Designing a minibinder against lipoprotein LppU from Mycobacteroides

Target sequence: MAALTLCAVASFGYRVYAKVRYEFRSELAAKTVNTNFSQINGRFPAETLTVNPDYPAGTCVHLHMTATHMQLSKAKCGAPDNNYFVIQQVRNHTDCVGDTEQRYWDTNTADGGEWTACLDYYWARGNCLSIGKYEATRVRCDDRSHLNREKPLNVILNTTTNAGCPTGGFPHAVRKFTICTETQK

Starting binder sequence: DDEEAIEALRDLAERLREHIEQKKAQGKDTSTADRLLRYAERNIEEYEETGELDPFDYLQNRQNAEKLLQ

The predicted pose of the binder on its target:
């Protein structure tokens, strides 16, 4: 038992080592960039629709949760009421790219179908997003009346984790980029 | 609280099943109601399996179903 266990652990250890080495080589290809957070190559899935012509990919929005319903409206990118932007439009809300950060859908369209806005946070330099469990608010980074204020720092391309971020961030494992952020005190 | 939301979803699912039966009896399309029923059932299943209810999914499923049933 002990000898077989040691052989299995050694074999498993080599497999873990080989996998970590491969992933480490992949992460060495990761590129830290200090660019426009909304124009990252690969941010927008190629497969997108325009079922609702008011919300094509790239549209900045205000997603608001009331006690009884969700509301979506257009917003100027980076404005105080702008929290998300559309990265993809699909029919079924289960068809959004798997690392989509939020969704808004309406099942009662005129054609009897569903349309869905697939959403990511809209990050902009010079302010923060106060991120609760499911709601985000654009605030000054020093506005202590809001909790969980995240300041965007940079982007890491070609990565599926936030391991390269100094203080954490928001990975996108399918689209392979991470927004590094710093939680404000 | 989540328990009240889940009971509301269970009631909504039953109303959707009744609506579907009525539409079938009239020979009418049920595809929208069928989708809304599946969404409600998925919310309930996720809560029963994990103890988590996504409030965005819940609110949107409820508001779409209530619009249909009005």
């Amino acid at each position: 038992m002990a000898a077989l266990t040691l052989c299995a652990v050694a074999s498993f250890g080599y497999r873990v080592y080989a996998k970590v080495r491969y992933e480490f080589r992949s992460e060495l290809a990761a590129k830290t960039v200090n660019t426009n957070f909304s124009q990252i190559n690969g941010r927008f899935p190629a497969e997108t629709l325009t079922v609702n012509p008011d919300y094509p990919a790239g549209t900045c929005v205000h997603l608001h949760m009331t006690a009884t319903h969700m509301q979506l409206s257009k917003a100027k990118c980076g404005a105080p009421d702008n929290n998300y932007f559309v990265i993809q439009q699909v029919r079924n809300h289960t068809d959004c790219v798997g690392d989509t950060e939020q969704r808004y859908w309406d099942t009662n369209t005129a054609d009897g179908g569903e349309w869905t806005a697939c959403l990511d946070y809209y990050w902009a330099r010079g302010n923060c997003l106060s991120i609760g469990k499911y709601e985000a608010t654009r605030v000054r980074c020093d506005d202590r009346s809001h909790l969980n204020r995240e300041k965007p720092l940079n982007v890491i391309l070609n990565t599926t984790t936030n391991a390269g971020c100094p203080t954490g961030g928001f990975p996108h494992a399918v689209r392979k980029f991470t927004i590094c952020t710093e939680t404000q005190k | 609280d989540d328990e009240e939301a889940i009971e509301a979803l269970r009631d909504l699912a039953e109303r959707l099943r009744e609506h579907i039966e009525q539409k079938k009896a009239q020979g009418k399309d049920t595809s929208t109601a069928d989708r809304l029923l599946r969404y409600a059932e998925r919310n309930i299943e996720e809560y029963e399996e994990t103890g988590e209810l996504d409030p965005f999914d819940y609110l949107q499923n409820r508001q779409n179903a209530e619009k249909l049933l009005q």

All structures and effects on binding described here are computed predictions, not measurements.

1. Computationally, the binder carrying D54E, D57S and N64L binds far less well than the template, the best design so far (here the starting sequence). No reliable pose emerges. In the template's third helix, D57 forms a salt bridge with target R103, and N64 hydrogen-bonds to the backbone of target T107. Serine lacks the charge and leucine the polar group, so either could be responsible.

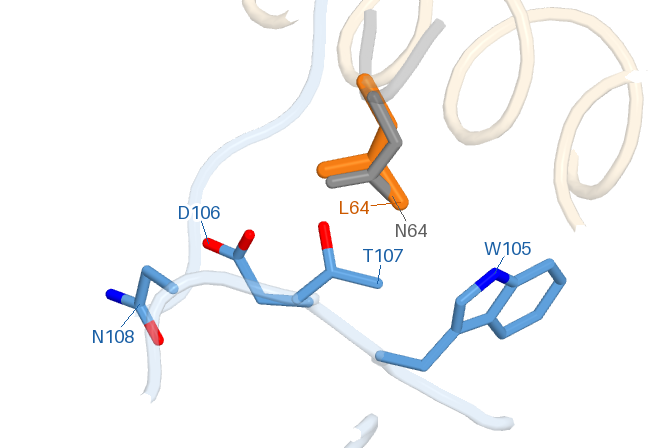
N64L beside target W105, D106, T107 and N108, with the old side chain gray, the new one orange and target residues blue. Only one of the repeated predictions is pictured each time, with dashes for its possible hydrogen bonds; a bond that most other predictions lack is treated as absent in the text.

2. After D54E, K67D and L68M, the binder shows a large predicted loss of affinity, again without a dependable pose. Binder D54 and L68 make little contact, but K67 pairs with target D106. Aspartate would put like charges together, a plausible cause of the loss.

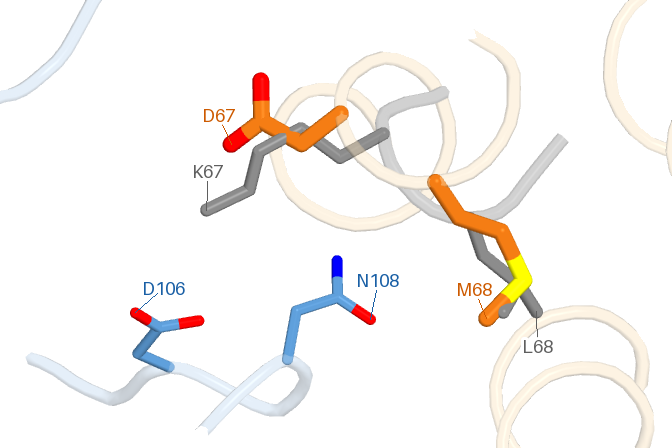
K67D and L68M beside target D106 and N108.

3. The next changes are R35Q, D54E and D57P, and predicted binding is impaired. In the second helix, Q35 gives up arginine's hydrogen bond to the backbone of target G112 and only grazes the surface. P57 loses the salt bridge to target R103 and may strain its helix, while E54 stays unengaged. The starting design remains the template.

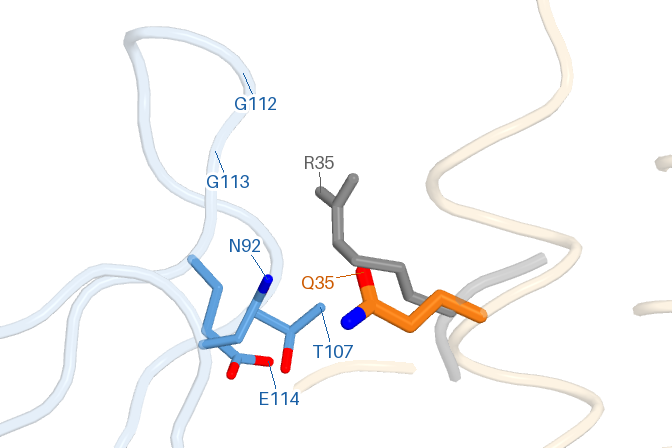
R35Q near target N92, T107, G112 and E114.

4. The variant with E52D, F56P and N61I is predicted to form a much more stable complex. I61 packs against target W105, which asparagine hardly reached, and binder L36 and Y39 now meet that ring too. P56 keeps phenylalanine's contacts with target M65, M70 and Y134 but not L63 or Q102, and D52 makes no lasting contact. Nonpolar cover for the tryptophan and a compact proline near the start of the third helix may both help. This variant becomes the template.

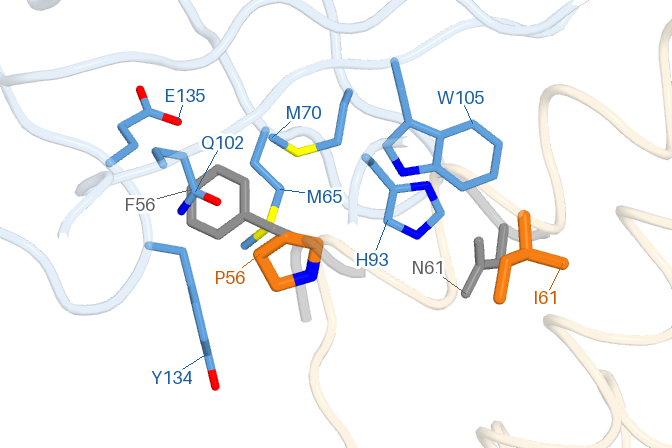
F56P and N61I with target M65, M70, W105 and Y134.

5. For K28F, A40V and P56F, the prediction is weaker binding than the template's. Restored phenylalanine reaches target L63 and Q102 again, but binder Y39 stops packing against target E114. F28 and V40 lie outside the interface. The result is consistent with a preference for proline at 56, although the other changes could act through the fold.

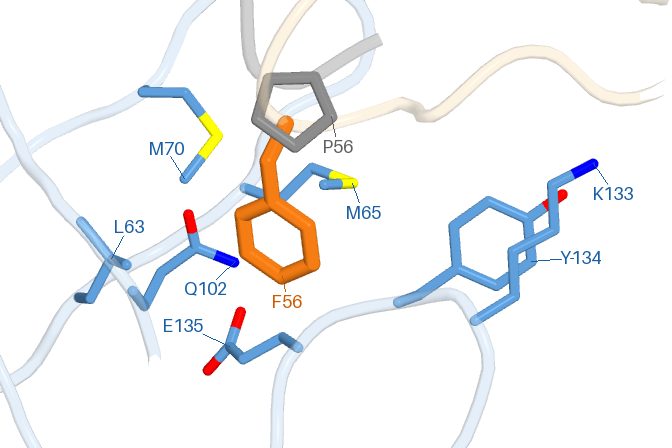
P56F among target L63, M65, M70, Q102 and Y134.

6. Together, T32S, L59A and Q60N appear highly detrimental to predicted binding. Each shortens a side chain. S32 moves its backbone-directed hydrogen bond from target G112 to T107, and A59 loses target M65. N60 loses packing on target Y104 and the hydrogen bond to the W105 backbone. These smaller residues probably fit the surface less completely.

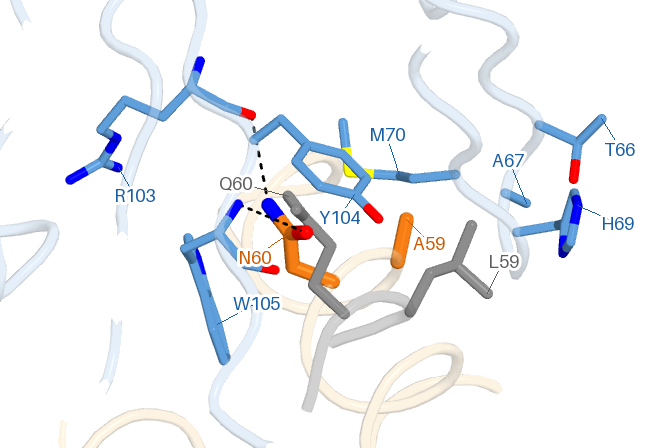
L59A and Q60N near target H69, M70, R103, Y104 and W105.

7. In the calculations, the binder carrying D54Y, P55L and Q63W binds comparably to the template, which is retained. Y54, in a loop, gains a hydrogen bond to target Q102 and packs against Y134. L55 covers target M65 and Y134 as proline did. W63 stays against target H69 but loses the hydrogen bond to the M70 backbone. Gains and losses may cancel.

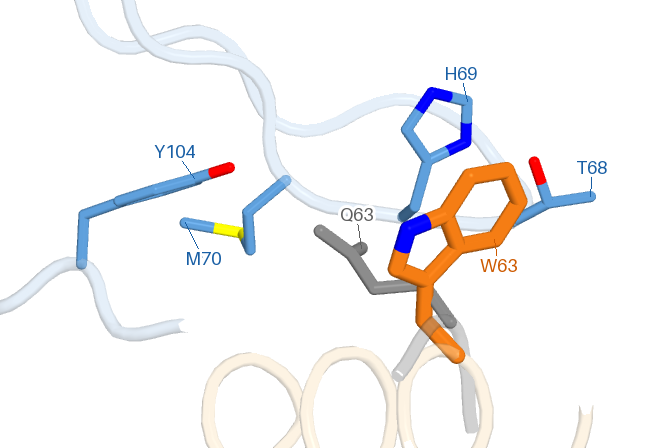
Q63W beside target T68, H69, M70 and Y104.

8. After D54T, Q60N and Q63I, predicted affinity falls steeply. T54 makes no lasting contact, and I63 trades target H69 and a backbone hydrogen bond for packing on M70. This time N60 keeps its hydrogen bonds to the backbone of target R103 and W105, yet it again misses Y104. Glutamine's length may therefore matter as well as its amide.

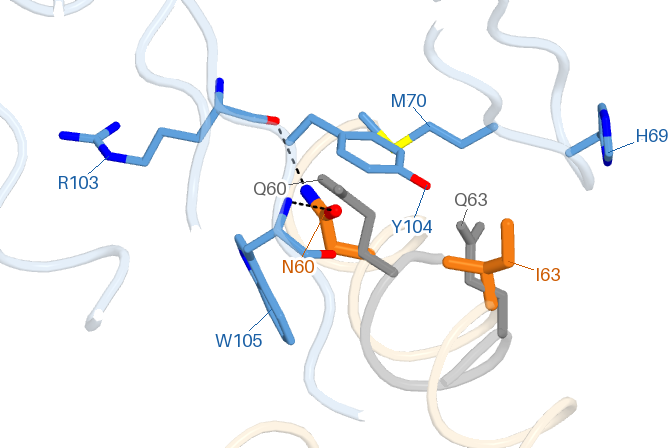
Q60N and Q63I with target H69, M70, R103, Y104 and W105.

9. The binder is changed by L59Q, Q60L and R62L, and severe impairment of binding is predicted. L60 preserves packing against target M70, Y104 and W105, but cannot hydrogen-bond to the backbone of the target's strand. Q59 finds the backbone of target T66 and A67 while leaving M65, and L62 makes no lasting contact. Exchanging the polar and nonpolar roles of 59 and 60 seems a poor trade.

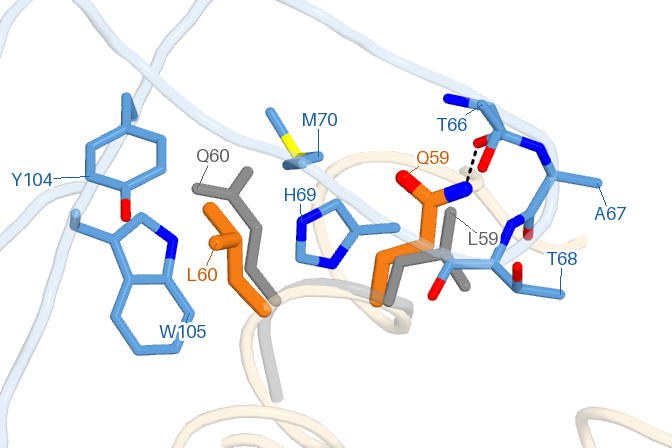
L59Q and Q60L near target T66, A67, M70, Y104 and W105.

10. The variant with R35K, Y39M and P56E is predicted to form a much less stable complex. K35 preserves the template's salt bridge to target E114, but M39 loses tyrosine's packing and hydrogen bond with that residue. E56 gains a salt bridge to target R103 while leaving M65 and Y134. The new charge pair may be poor compensation for nonpolar contact.

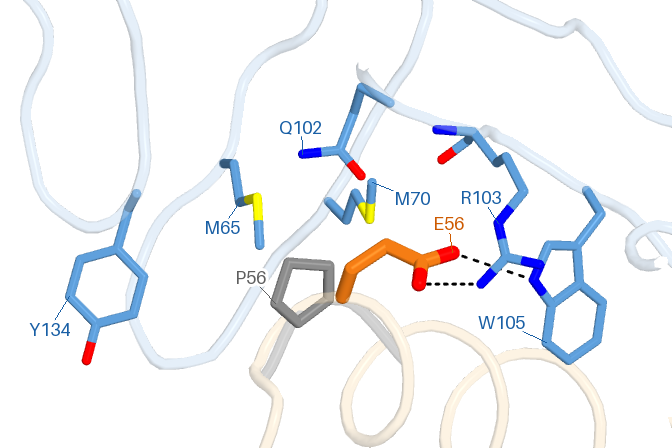
P56E near target M65, M70, Q102, R103 and Y134.

11. For P56L, Q60M and R62M, the prediction is greatly weakened binding. Like leucine before it, M60 fills glutamine's place but supplies no hydrogen bonds to the target's backbone. L56 exchanges target Y134 for Q102, binder P55 also loses Y134, and M62 is unengaged. Both the missing polar bonds and the lost aromatic contact could contribute.

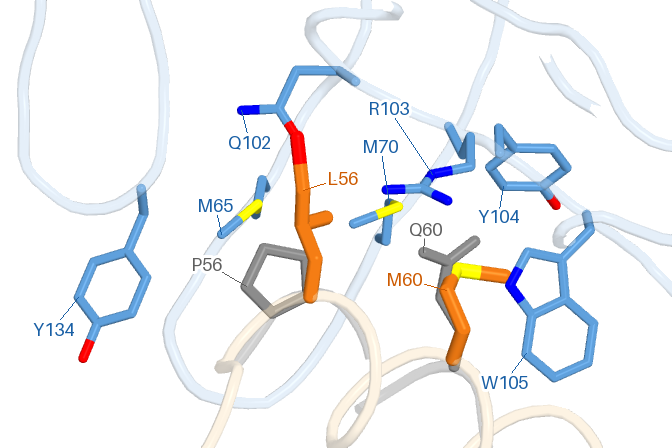
Q60M and P56L among target M65, M70, Y104, W105 and Y134.

12. D54I, Q63F and N64D appear strongly detrimental to modelled binding, and no trustworthy pose is found. In the template, N64 lies against target W105, D106 and T107 and hydrogen-bonds to T107. Aspartate cannot donate a hydrogen bond and would bring negative charge near target D106. Since an aromatic residue at 63 was accommodated in round 7, D64 is a likelier cause than F63.

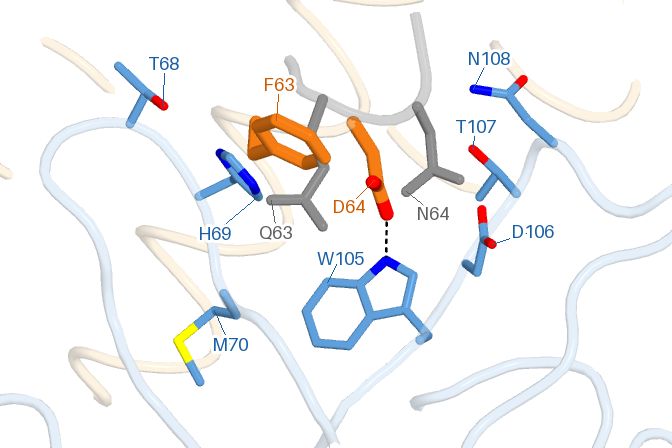
N64D and Q63F near target H69, M70, D106 and T107.

13. Computationally, the binder carrying T32Q, P55L and Q60W binds far less well than the template and has no reliable pose. L55 was accommodated in round 7, which directs suspicion to the other changes. Tryptophan may be too bulky for the space Q60 occupies, and Q32 may be too long to reproduce threonine's bond to target G112.

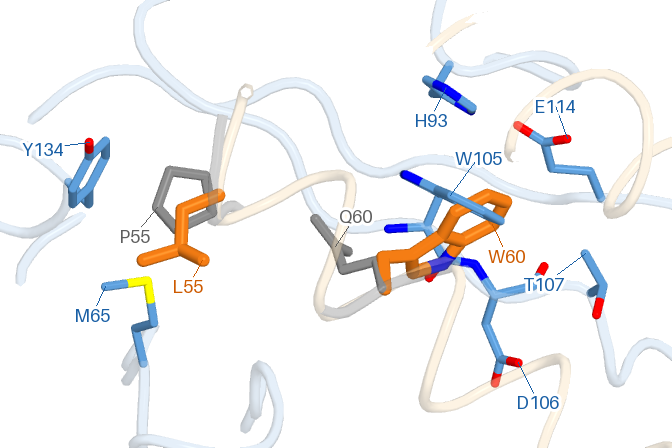
Q60W and P55L, laid onto the template's pose, with target M65, W105, T107 and Y134.

14. After A5S, D57N and K67R, the binder shows a predicted gain in affinity. R67 keeps the salt bridge to target D106 and adds a hydrogen bond to T107 and packing against N108. Arginine's broad guanidinium group, able to serve several partners, is a likely contributor. N57 only brushes target H93 and W105, replacing an aspartate that had already lost its salt bridge in the template, and S5 is outside the interface. All three changes pass into the new template.

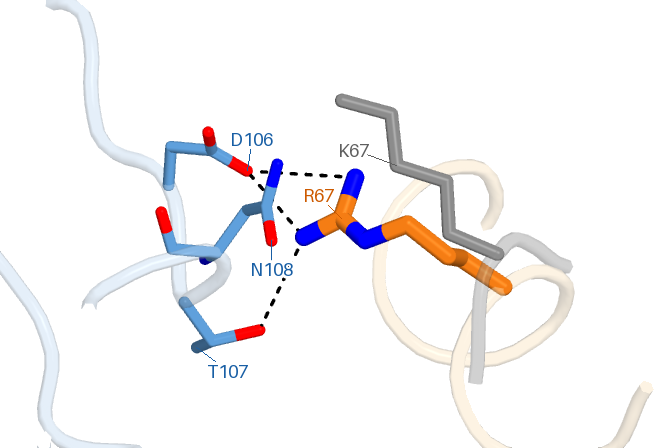
K67R beside target D106, T107 and N108.

15. The next changes are T32V, L59M and R67L, and predicted binding is heavily impaired. L67 still touches target N108 but loses the polar bonds to D106 and T107. V32 resembles threonine in shape but lacks the hydroxyl that bonded to target G112. M59 shifts from target M65 toward A67 and M70. The loss of polar anchors probably accounts for much of the decline.

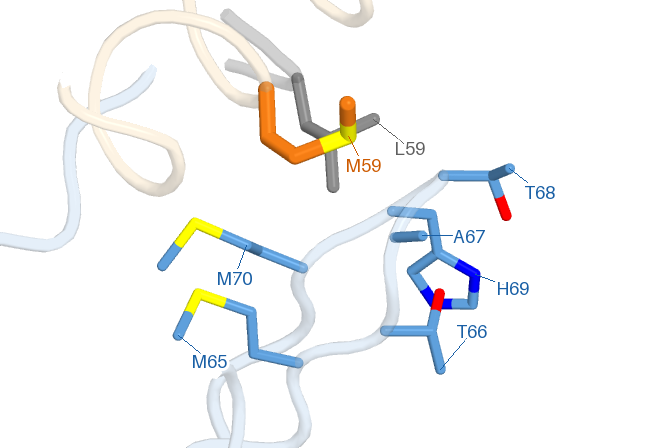
L59M near target M65, A67, T68 and M70.

16. The variant with Q22E, E41Q and N43D is predicted to form a less stable complex. None of these positions, in the first and second helices, touches the target steadily before or after. Elsewhere, binder P56, Q63 and N64 lose packing against target Y134, H69 and W105, respectively, while other contacts form. Direct contacts do not explain this result.

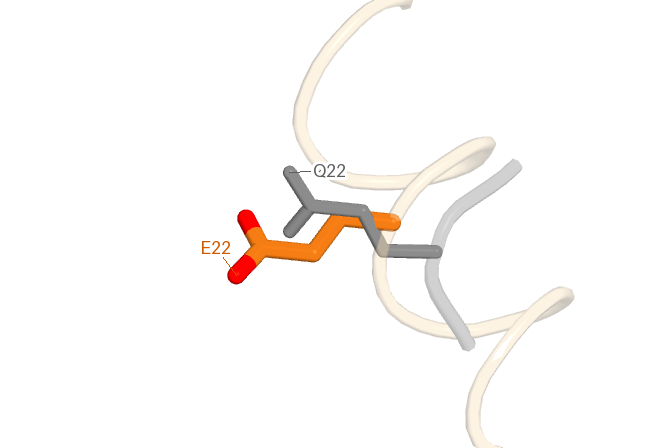
Q22E, with no target residue close enough to be drawn.

17. For T32L, P56I and Q60F, the prediction is much weaker binding. L32 keeps target T107 but loses the bond to G112, and I56 exchanges target M65 for Q102. F60 packs where glutamine did, without its hydrogen bonds to the backbone. Once more, nonpolar contact seems unable to replace well-placed polar groups.

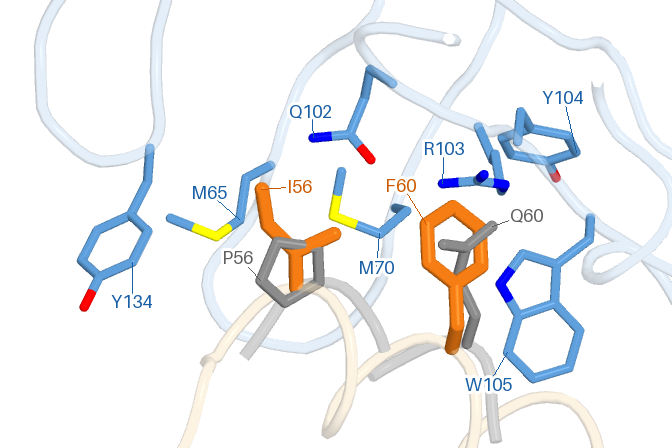
Q60F and P56I among target M65, M70, Y104, W105 and Y134.

The best design is the template from round 14, which carries A5S, E52D, F56P, D57N, N61I and K67R. It has a confidently modelled interface and is predicted to bind far better than the starting design.

Final binder sequence: DDEESIEALRDLAERLREHIEQKKAQGKDTSTADRLLRYAERNIEEYEETGDLDPPNYLQIRQNAERLLQ

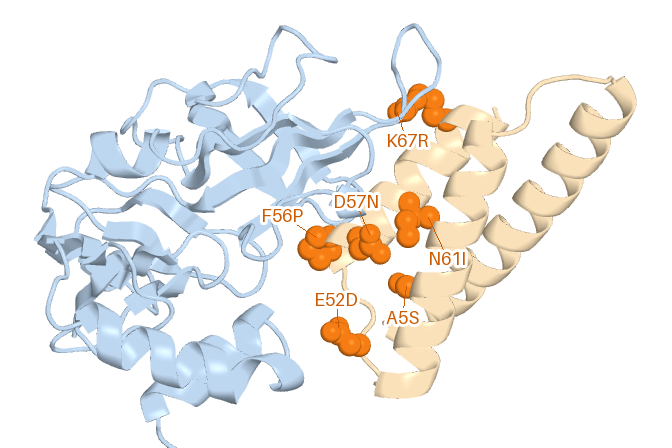
The final complex, with the target pale blue, the binder pale orange and side chains that differ from the start shown as orange spheres.

The predictions favor a binder whose third helix combines compact nonpolar side chains with precisely placed polar ones, supported by the second helix. Binder P55, P56 and L59 cover the patch formed by target M65, M70 and Y134, while I61, L36 and Y39 gather around target W105. Glutamine is favored at 60, where it both packs and hydrogen-bonds to the backbone of target R103 and W105. Every variant that replaces it has far weaker predicted binding.

Around this core, the predictions favor threonine at 32 for the backbone of target G112, arginine at 35 and tyrosine at 39 for target E114, asparagine at 64 for target T107, and a positive residue at 67, preferably arginine, for target D106. Binder positions 54, 55 and 63 seem more permissive, since they accept larger side chains together in one variant.

The changes to avoid are acidic residues near target D106, nonpolar replacements at 32, 60, 64 or 67, and larger or charged residues in place of P56. Because each round changes several residues at once, these preferences are inferences from combinations.